The target is an acyl-CoA thioesterase.

Target sequence: MHLHQVRVYYEDTDAGGIVYYANYLKFMERARTEWLRELGFEQDTLMEQSIAFVVKHVEMHNYAPARFNQLLSIETRVVELKGASMTFQQIIKNEQGVTLVSGDIKVACVDLAVMKPKRLPRTLLGEISRVI

Starting minibinder: RINEILYKLAEESSKRLQRVLGHGPTFPFYMHIYDDDDDDDDDGAKVKFVVDEDLSDKQKKQIEEIAEDMEKSFKKLRKELKKQ

Predicted structure:
């Protein structure tokens, strides 16, 4: 399980200080990027190998709003690993540990050049399998 | 590229949704963006906002329109990417 922290800025919110749900998706993507980095896989290096991750499916549940100036914790874990896709469970909590948002995010590995499914590199599959 | 389009569409719908509700989402809802990546046509993308509140008929209609607009945009994008 990986932890990533994000401060809510005014630009993330409406006039009332409530985070737009689209920004939760962006926070979750940053968390997945940092999770992958900690496994030794930089996204720019993967792109050089014509490897990209495309979001195929999002199921997001909003339980309570995140507000301006809160420090959010995004928890990330892989709950399903396949040869060309991964499913993440990501949970956003406030400083009190209250769950504000949960998301089930499925990403597919694709070949950047042709935008077709591509198998995850064997080394990446090995690293992910070790930490699940 | 496609993830950037997802976030842009989500941003637009977020603003529309919060305008319809008069506040940010404070209720459970979910968004199911893709149903089947290899689907041929009309069933390729689905967007659904499940709202657990007692809404007016006008609000319900507006929320359905937001979801439909997103679905149309994703379906158009999927057809462009398929190239078949």
């Amino acid at each position: 399980m990986h932890l990533h922290q994000v401060r809510v800025y005014y630009e993330d919110t409406d006039a009332g200080g409530i985070v737009y749900y689209a920004n939760y998706l962006k926070f979750m993507e940053r968390a997945r990027t940092e999770w992958l980095r900690e496994l030794g896989f930089e996204q720019d290096t993967l792109m050089e190998q014509s490897i990209a991750f495309v979001v195929k499916h999002v199921e997001m549940h909003n339980y309570a709003p995140a507000r301006f100036n809160q420090l959010l914790s995004i928890e990330t874990r892989v709950v399903e690993l396949k040869g060309a896709s991964m499913t993440f469970q990501q949970i956003i909590k406030n400083e009190q540990g209250v769950t504000l948002v949960s998301g089930d995010i499925k990403v597919a590995c694709v070949d950047l050049a042709v935008m077709k499914p591509k198998r995850l590199p064997r080394t990446l599959l090995g690293e992910i399998s070790r930490v699940i | 590229r496609i993830n950037e389009i997802l976030y842009k569409l989500a941003e637009e719908s977020s603003k529309r949704l919060q305008r319809v509700l008069g506040h940010g989402p404070t209720f459970p809802f979910y968004m199911h963006i893709y149903d089947d990546d290899d689907d041929d046509d009309d069933d390729g993308a689905k967007v659904k906002f499940v709202v657990d509140e007692d809404l007016s008929d006008k609000q319900k209609k507006q929320i359905e329109e937001i979801a439909e607009d997103m679905e149309k945009s994703f379906k158009k994008l999927r057809k462009e990417l398929k190239k078949q």

All structures and binding effects here are computed predictions, not measurements.

Binding after His23→Tyr + Lys82→Arg is predicted to improve on the starting binder. The histidine has no stable partner, while the tyrosine grazes the target's Asp14 and Ile18 from its loop. Position 82 stays off the interface, so the tyrosine is the likelier contributor. This design becomes the template, the best so far, on which the next swaps are made.

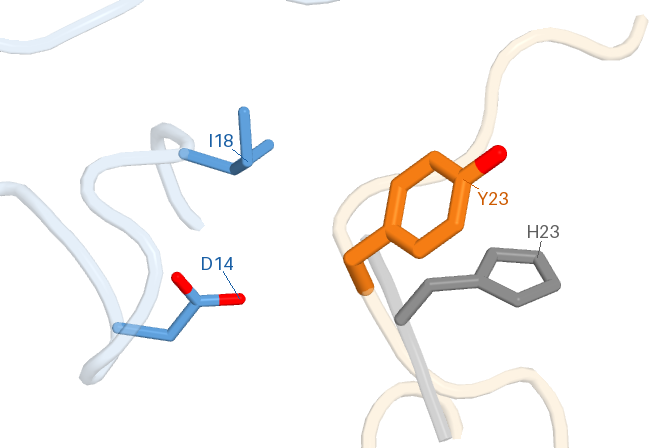
His23→Tyr near the target's Asp14 and Ile18, with the old side chain gray, the new one orange and target residues blue. In every panel, a dashed line is a polar contact in that particular model; the text follows the consensus of the predictions, so the two can differ.

If Asn3→Tyr + Lys15→Ile is applied, predicted binding stays about flat, and the template stands. Asn3 hydrogen-bonds to the target's Glu29 and the backbone of Phe53 and Val55, whereas tyrosine only skims Met47 and Phe53. Isoleucine rests on the target's Tyr20, as lysine does. The contacts don't explain why losing those bonds costs so little.

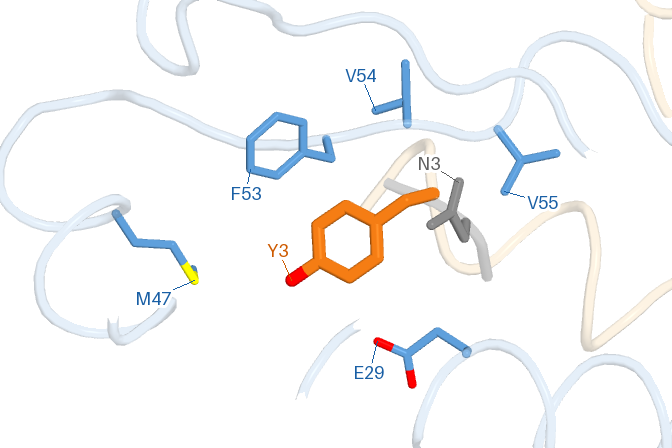
Asn3→Tyr with the target's Glu29, Met47, Phe53, Val54 and Val55.

The predicted effect of Ser14→Glu + Leu17→Asp + Tyr30→Lys is strongly unfavorable, leaving no reliable bound structure. In the template's first helix, Ser14 nestles against the target's Tyr20 and Tyr21 and bonds to the Ala22 backbone, while Leu17 covers Tyr21. Burying two acids on this aromatic patch is probably costly, though the binder also gives up Tyr30's contacts with the target's Glu59 and His61.

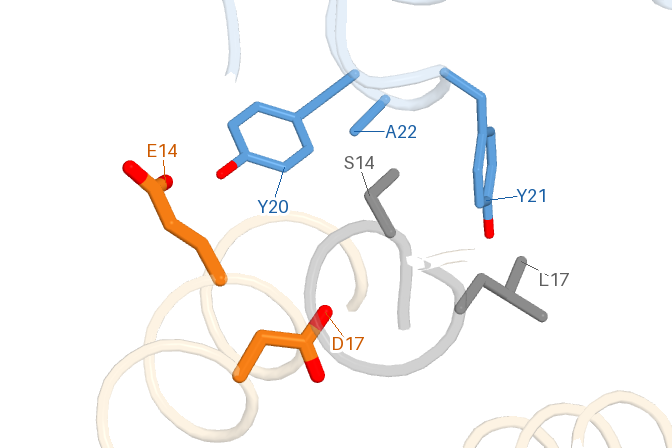
Ser14→Glu + Leu17→Asp laid onto the template's pose, with the target's Tyr20, Tyr21 and Ala22.

The Tyr34→Asp + Asp35→Val variant surpasses the template in predicted binding and replaces it. Position 34 touches the target only lightly either way. At 35, a salt bridge to the target's Lys56 gives way to a backbone hydrogen bond with the same residue. Valine favors strands, so it may help extend the pairing between the binder's first strand and the target's.

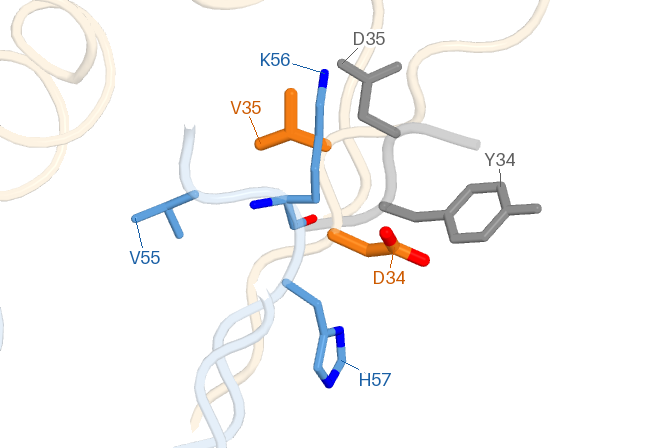
Tyr34→Asp + Asp35→Val beside the target's Val55, Lys56 and His57.

Modelled binding after Ala10→Val + Phe29→Ile falls sharply. Valine reaches the target's Leu25 as well as Tyr21 and Ala22, but the binder's Ser14 loses its hold on Tyr20 and Ala22, as though the extra bulk nudges the helix. Isoleucine keeps the backbone pairing with the target's Asn62 but loses phenylalanine's contact with Tyr21. Either swap could be responsible.

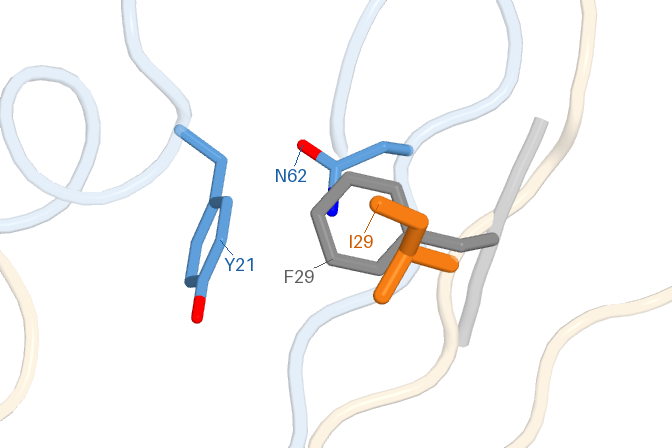
Phe29→Ile with the target's Tyr21 and Asn62.

With Leu6→Val + Met31→Asn, binding is expected to drop steeply. The shorter valine no longer reaches the target's Val55. Asparagine keeps methionine's contacts with the target's Tyr21 and Met60 and adds a hydrogen bond to Asn62, but it puts a polar amide in a greasy spot. Both swaps plausibly weaken the hydrophobic heart of the interface.

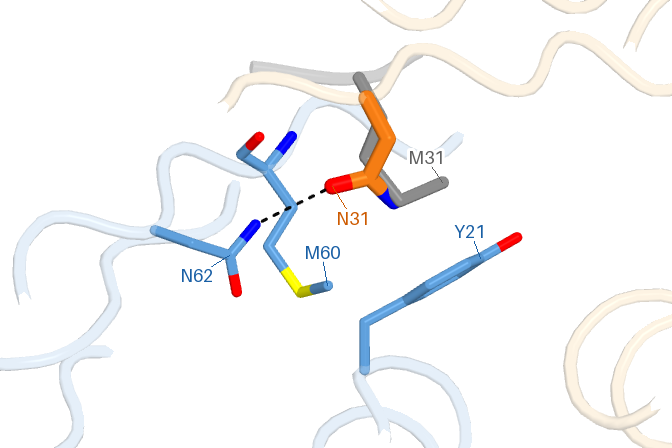
Met31→Asn among the target's Tyr21, Met60 and Asn62.

Arg1→Lys + Ala10→Gln has a severely unfavorable computed effect, and no trustworthy pose emerges. Arg1 has no lasting target contact, whereas Ala10 sits against the target's Tyr21 and Ala22. Together with the valine design, this suggests that position 10 has little room for more than a methyl group.

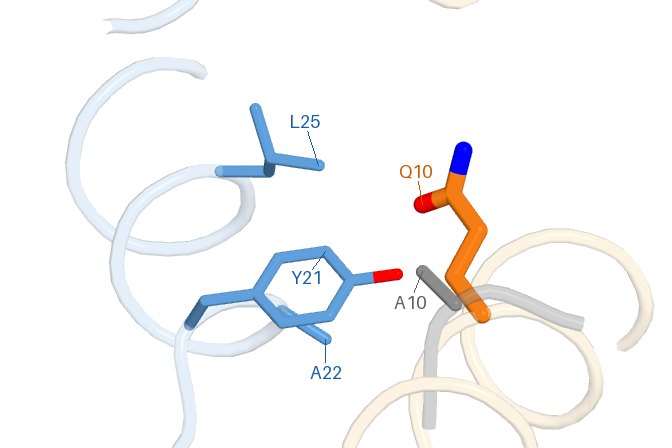
Ala10→Gln with the target's Tyr21, Ala22 and Leu25.

The Tyr7→Glu + Asp34→Ser variant trails the template in predicted binding. Tyr7 lies across the target's Leu25, Lys26 and Glu29 and hydrogen-bonds to the last. Glutamate gives up that surface and brings a negative charge close to Glu29. Serine makes the same faint contacts as Asp34, so position 7 is the likelier cause.

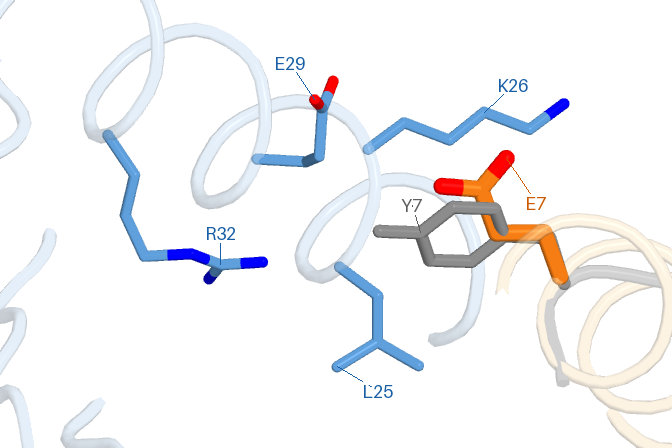
Tyr7→Glu facing the target's Leu25, Lys26, Glu29 and Arg32.

Predicted binding after Arg1→Gly + Tyr7→Leu + Met31→Leu improves, making this the template. Position 1 remains unengaged. Leu7 leans on the target's Lys26 without bonding to Glu29, so that bond appears dispensable. Leu31 preserves methionine's contacts with the target's Tyr21 and Met60, and its less flexible hydrocarbon chain may suit the site, although no swap can be credited alone.

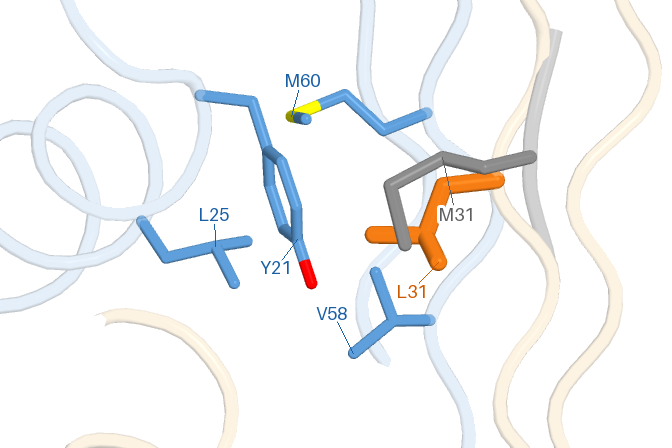
Met31→Leu amid the target's Tyr21, Leu25, Val58 and Met60.

If Gln18→Ile + Val35→Asp is applied, modelled binding goes far down. Isoleucine still touches the target's Tyr20 but cannot make glutamine's hydrogen bond to Asp14. Asp35 retains the backbone bond to the target's Lys56, yet aspartate is a poor strand former and here joins a run of acidic binder residues. The contacts alone don't account for so large a loss.

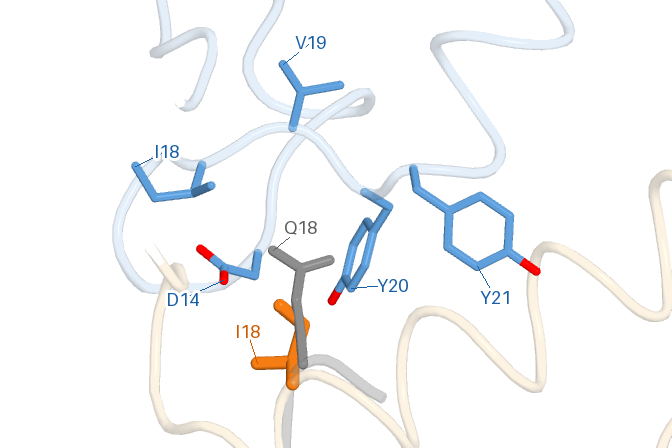
Gln18→Ile with the target's Asp14, Ile18, Val19, Tyr20 and Tyr21.

The computed effect of Lys15→Tyr + Tyr23→Met + Tyr30→Asn is roughly neutral, so none is kept. Tyr15 has less contact with the target's Tyr20 than lysine does, while Met23 finds Gly16. Asn30 hydrogen-bonds to the target's His61, where tyrosine bonds to Glu59. These positions may be tolerant, or gains and losses may cancel.

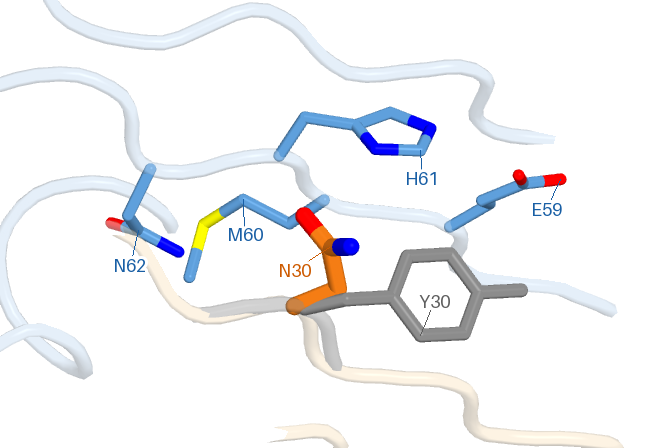
Tyr30→Asn along the target's Glu59, Met60, His61 and Asn62.

The Ile2→Pro + Gln18→Ser + Tyr30→Thr variant is predicted to outdo the template and takes over. Proline settles against the target's Ala52, where isoleucine only brushes Met115, and neighboring Asn3 bonds to the target's Glu29. Thr30 hydrogen-bonds to the target's His61, as asparagine does, with a branched shape well suited to a strand. Ser18 gives up the bond to Asp14, so losing that bond is unlikely to explain the earlier Gln18→Ile design by itself.

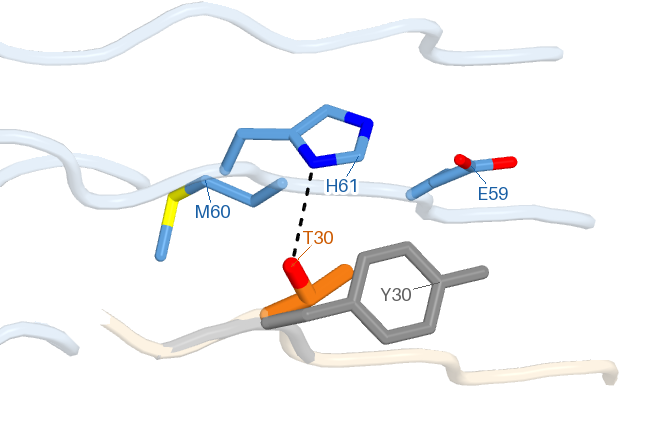
Tyr30→Thr beside the target's Glu59, Met60 and His61.

Binding after Ile33→Leu + Ser73→Asn is predicted to be essentially unchanged, and the template stays. Leucine, like isoleucine, lies against the target's Val58 and pairs with its backbone. Position 73, in the binder's second helix, is away from the target.

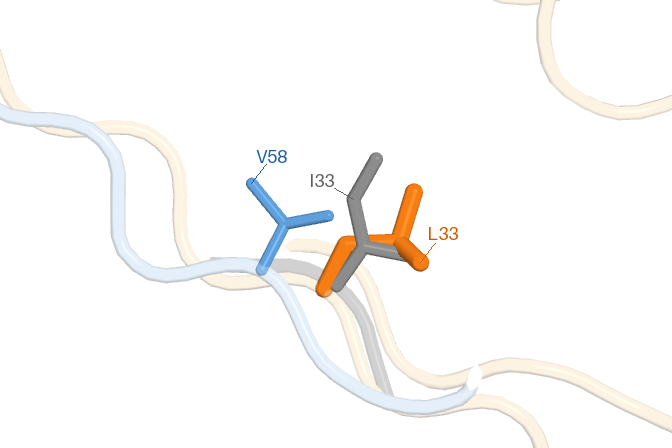
Ile33→Leu against the target's Val58.

Apply Pro2→Val + Pro28→Gln + Thr30→Pro, and predicted binding plunges. Val2 shifts contact from the target's Ala52 to Val54, and position 28 remains only loosely engaged. Pro30 loses threonine's hydrogen bond to the target's His61, and the adjacent Phe29 loses side-chain contact with Asn62. Lacking a backbone NH, proline probably distorts the binder's pairing strand.

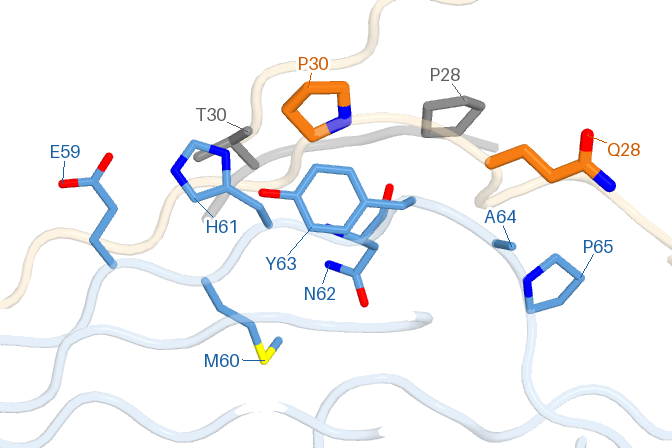
Pro28→Gln + Thr30→Pro along the target's stretch from Glu59 to Pro65.

Pro25→Lys + Ile33→Leu has a favorable predicted effect and yields a new template. Leu33 again matches isoleucine's contacts with the target's Val58. Lys25 only grazes the target's Ile18, where proline has no regular contact, but the binder's nearby Phe27 now meets Ile18, Ala64 and Pro65. Since the earlier Leu33 design is neutral, the gain more likely comes from freeing this loop of its proline.

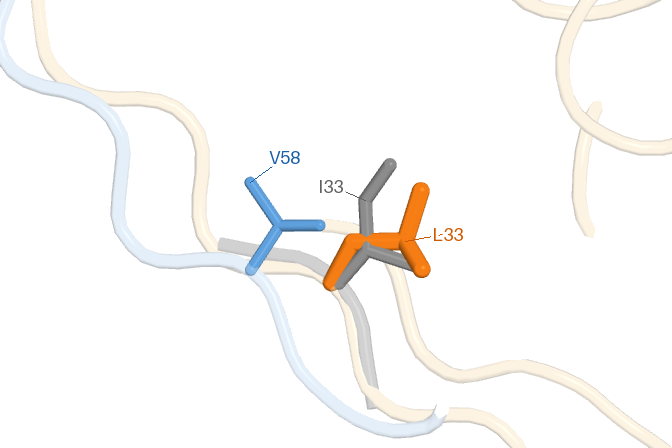
Ile33→Leu with the target's Val58.

The Glu11→Ser + Leu31→Arg variant falls far behind the template in modelled binding. Serine forfeits a salt bridge to the target's Lys26. Arginine loses leucine's contacts with the target's Tyr21 and Met60, including the backbone pairing, and the binder's Phe27 comes away too. As with asparagine, a polar side chain seems ill suited to position 31.

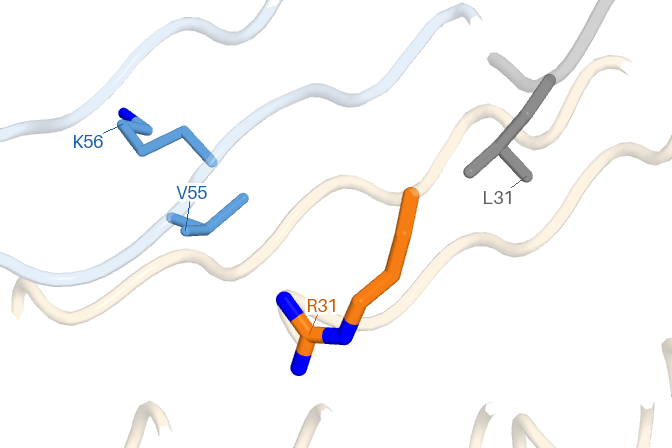
Leu31→Arg with the template laid onto the new pose, showing the target's Val55 and Lys56.

The best design overall is the template completed by Pro25→Lys + Ile33→Leu. It has a confidently modelled interface and is predicted to bind far better than the starting binder.

Final sequence: GPNEILLKLAEESSKRLSRVLGYGKTFPFTLHLDVDDDDDDDDGAKVKFVVDEDLSDKQKKQIEEIAEDMEKSFKKLRKELRKQ

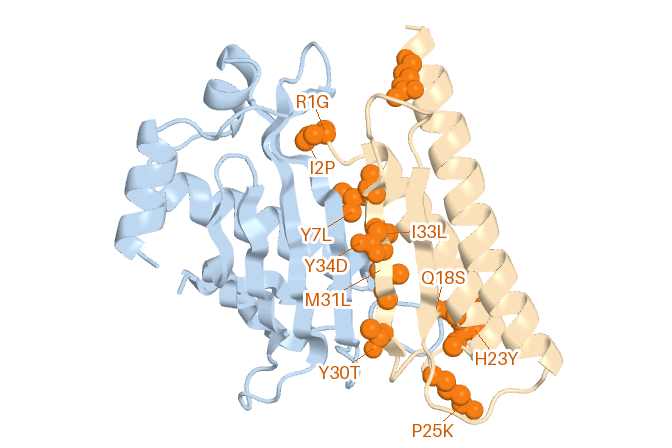
The final complex, with the target pale blue, the binder pale orange and side chains that differ from the start as orange spheres.

The predictions favor a binder that surrounds the target's Tyr21 with a helix and a strand. On the helix, that means small residues at 10 and 14 and hydrophobic ones at 6, 7 and 17, with Glu11 available to meet the target's Lys26. On the strand, it means an aromatic at 29 and leucine or methionine at 31.

That strand pairs with the target's Asn62, Met60, Val58 and Lys56 through binder positions 29, 31, 33 and 35. Leucine or isoleucine serves at 33, valine is preferred at 35, and threonine at 30 can bond to the target's His61. At the edges, the favored arrangement has Pro2 by the target's Ala52 and a loop that lets Phe27 reach the target's Ile18, Ala64 and Pro65.

Although each was tried alongside other swaps, the predictions argue against bulk at 10, acids at 7, 14 or 17, a shorter side chain at 6, polar residues at 31 and proline within the pairing strand.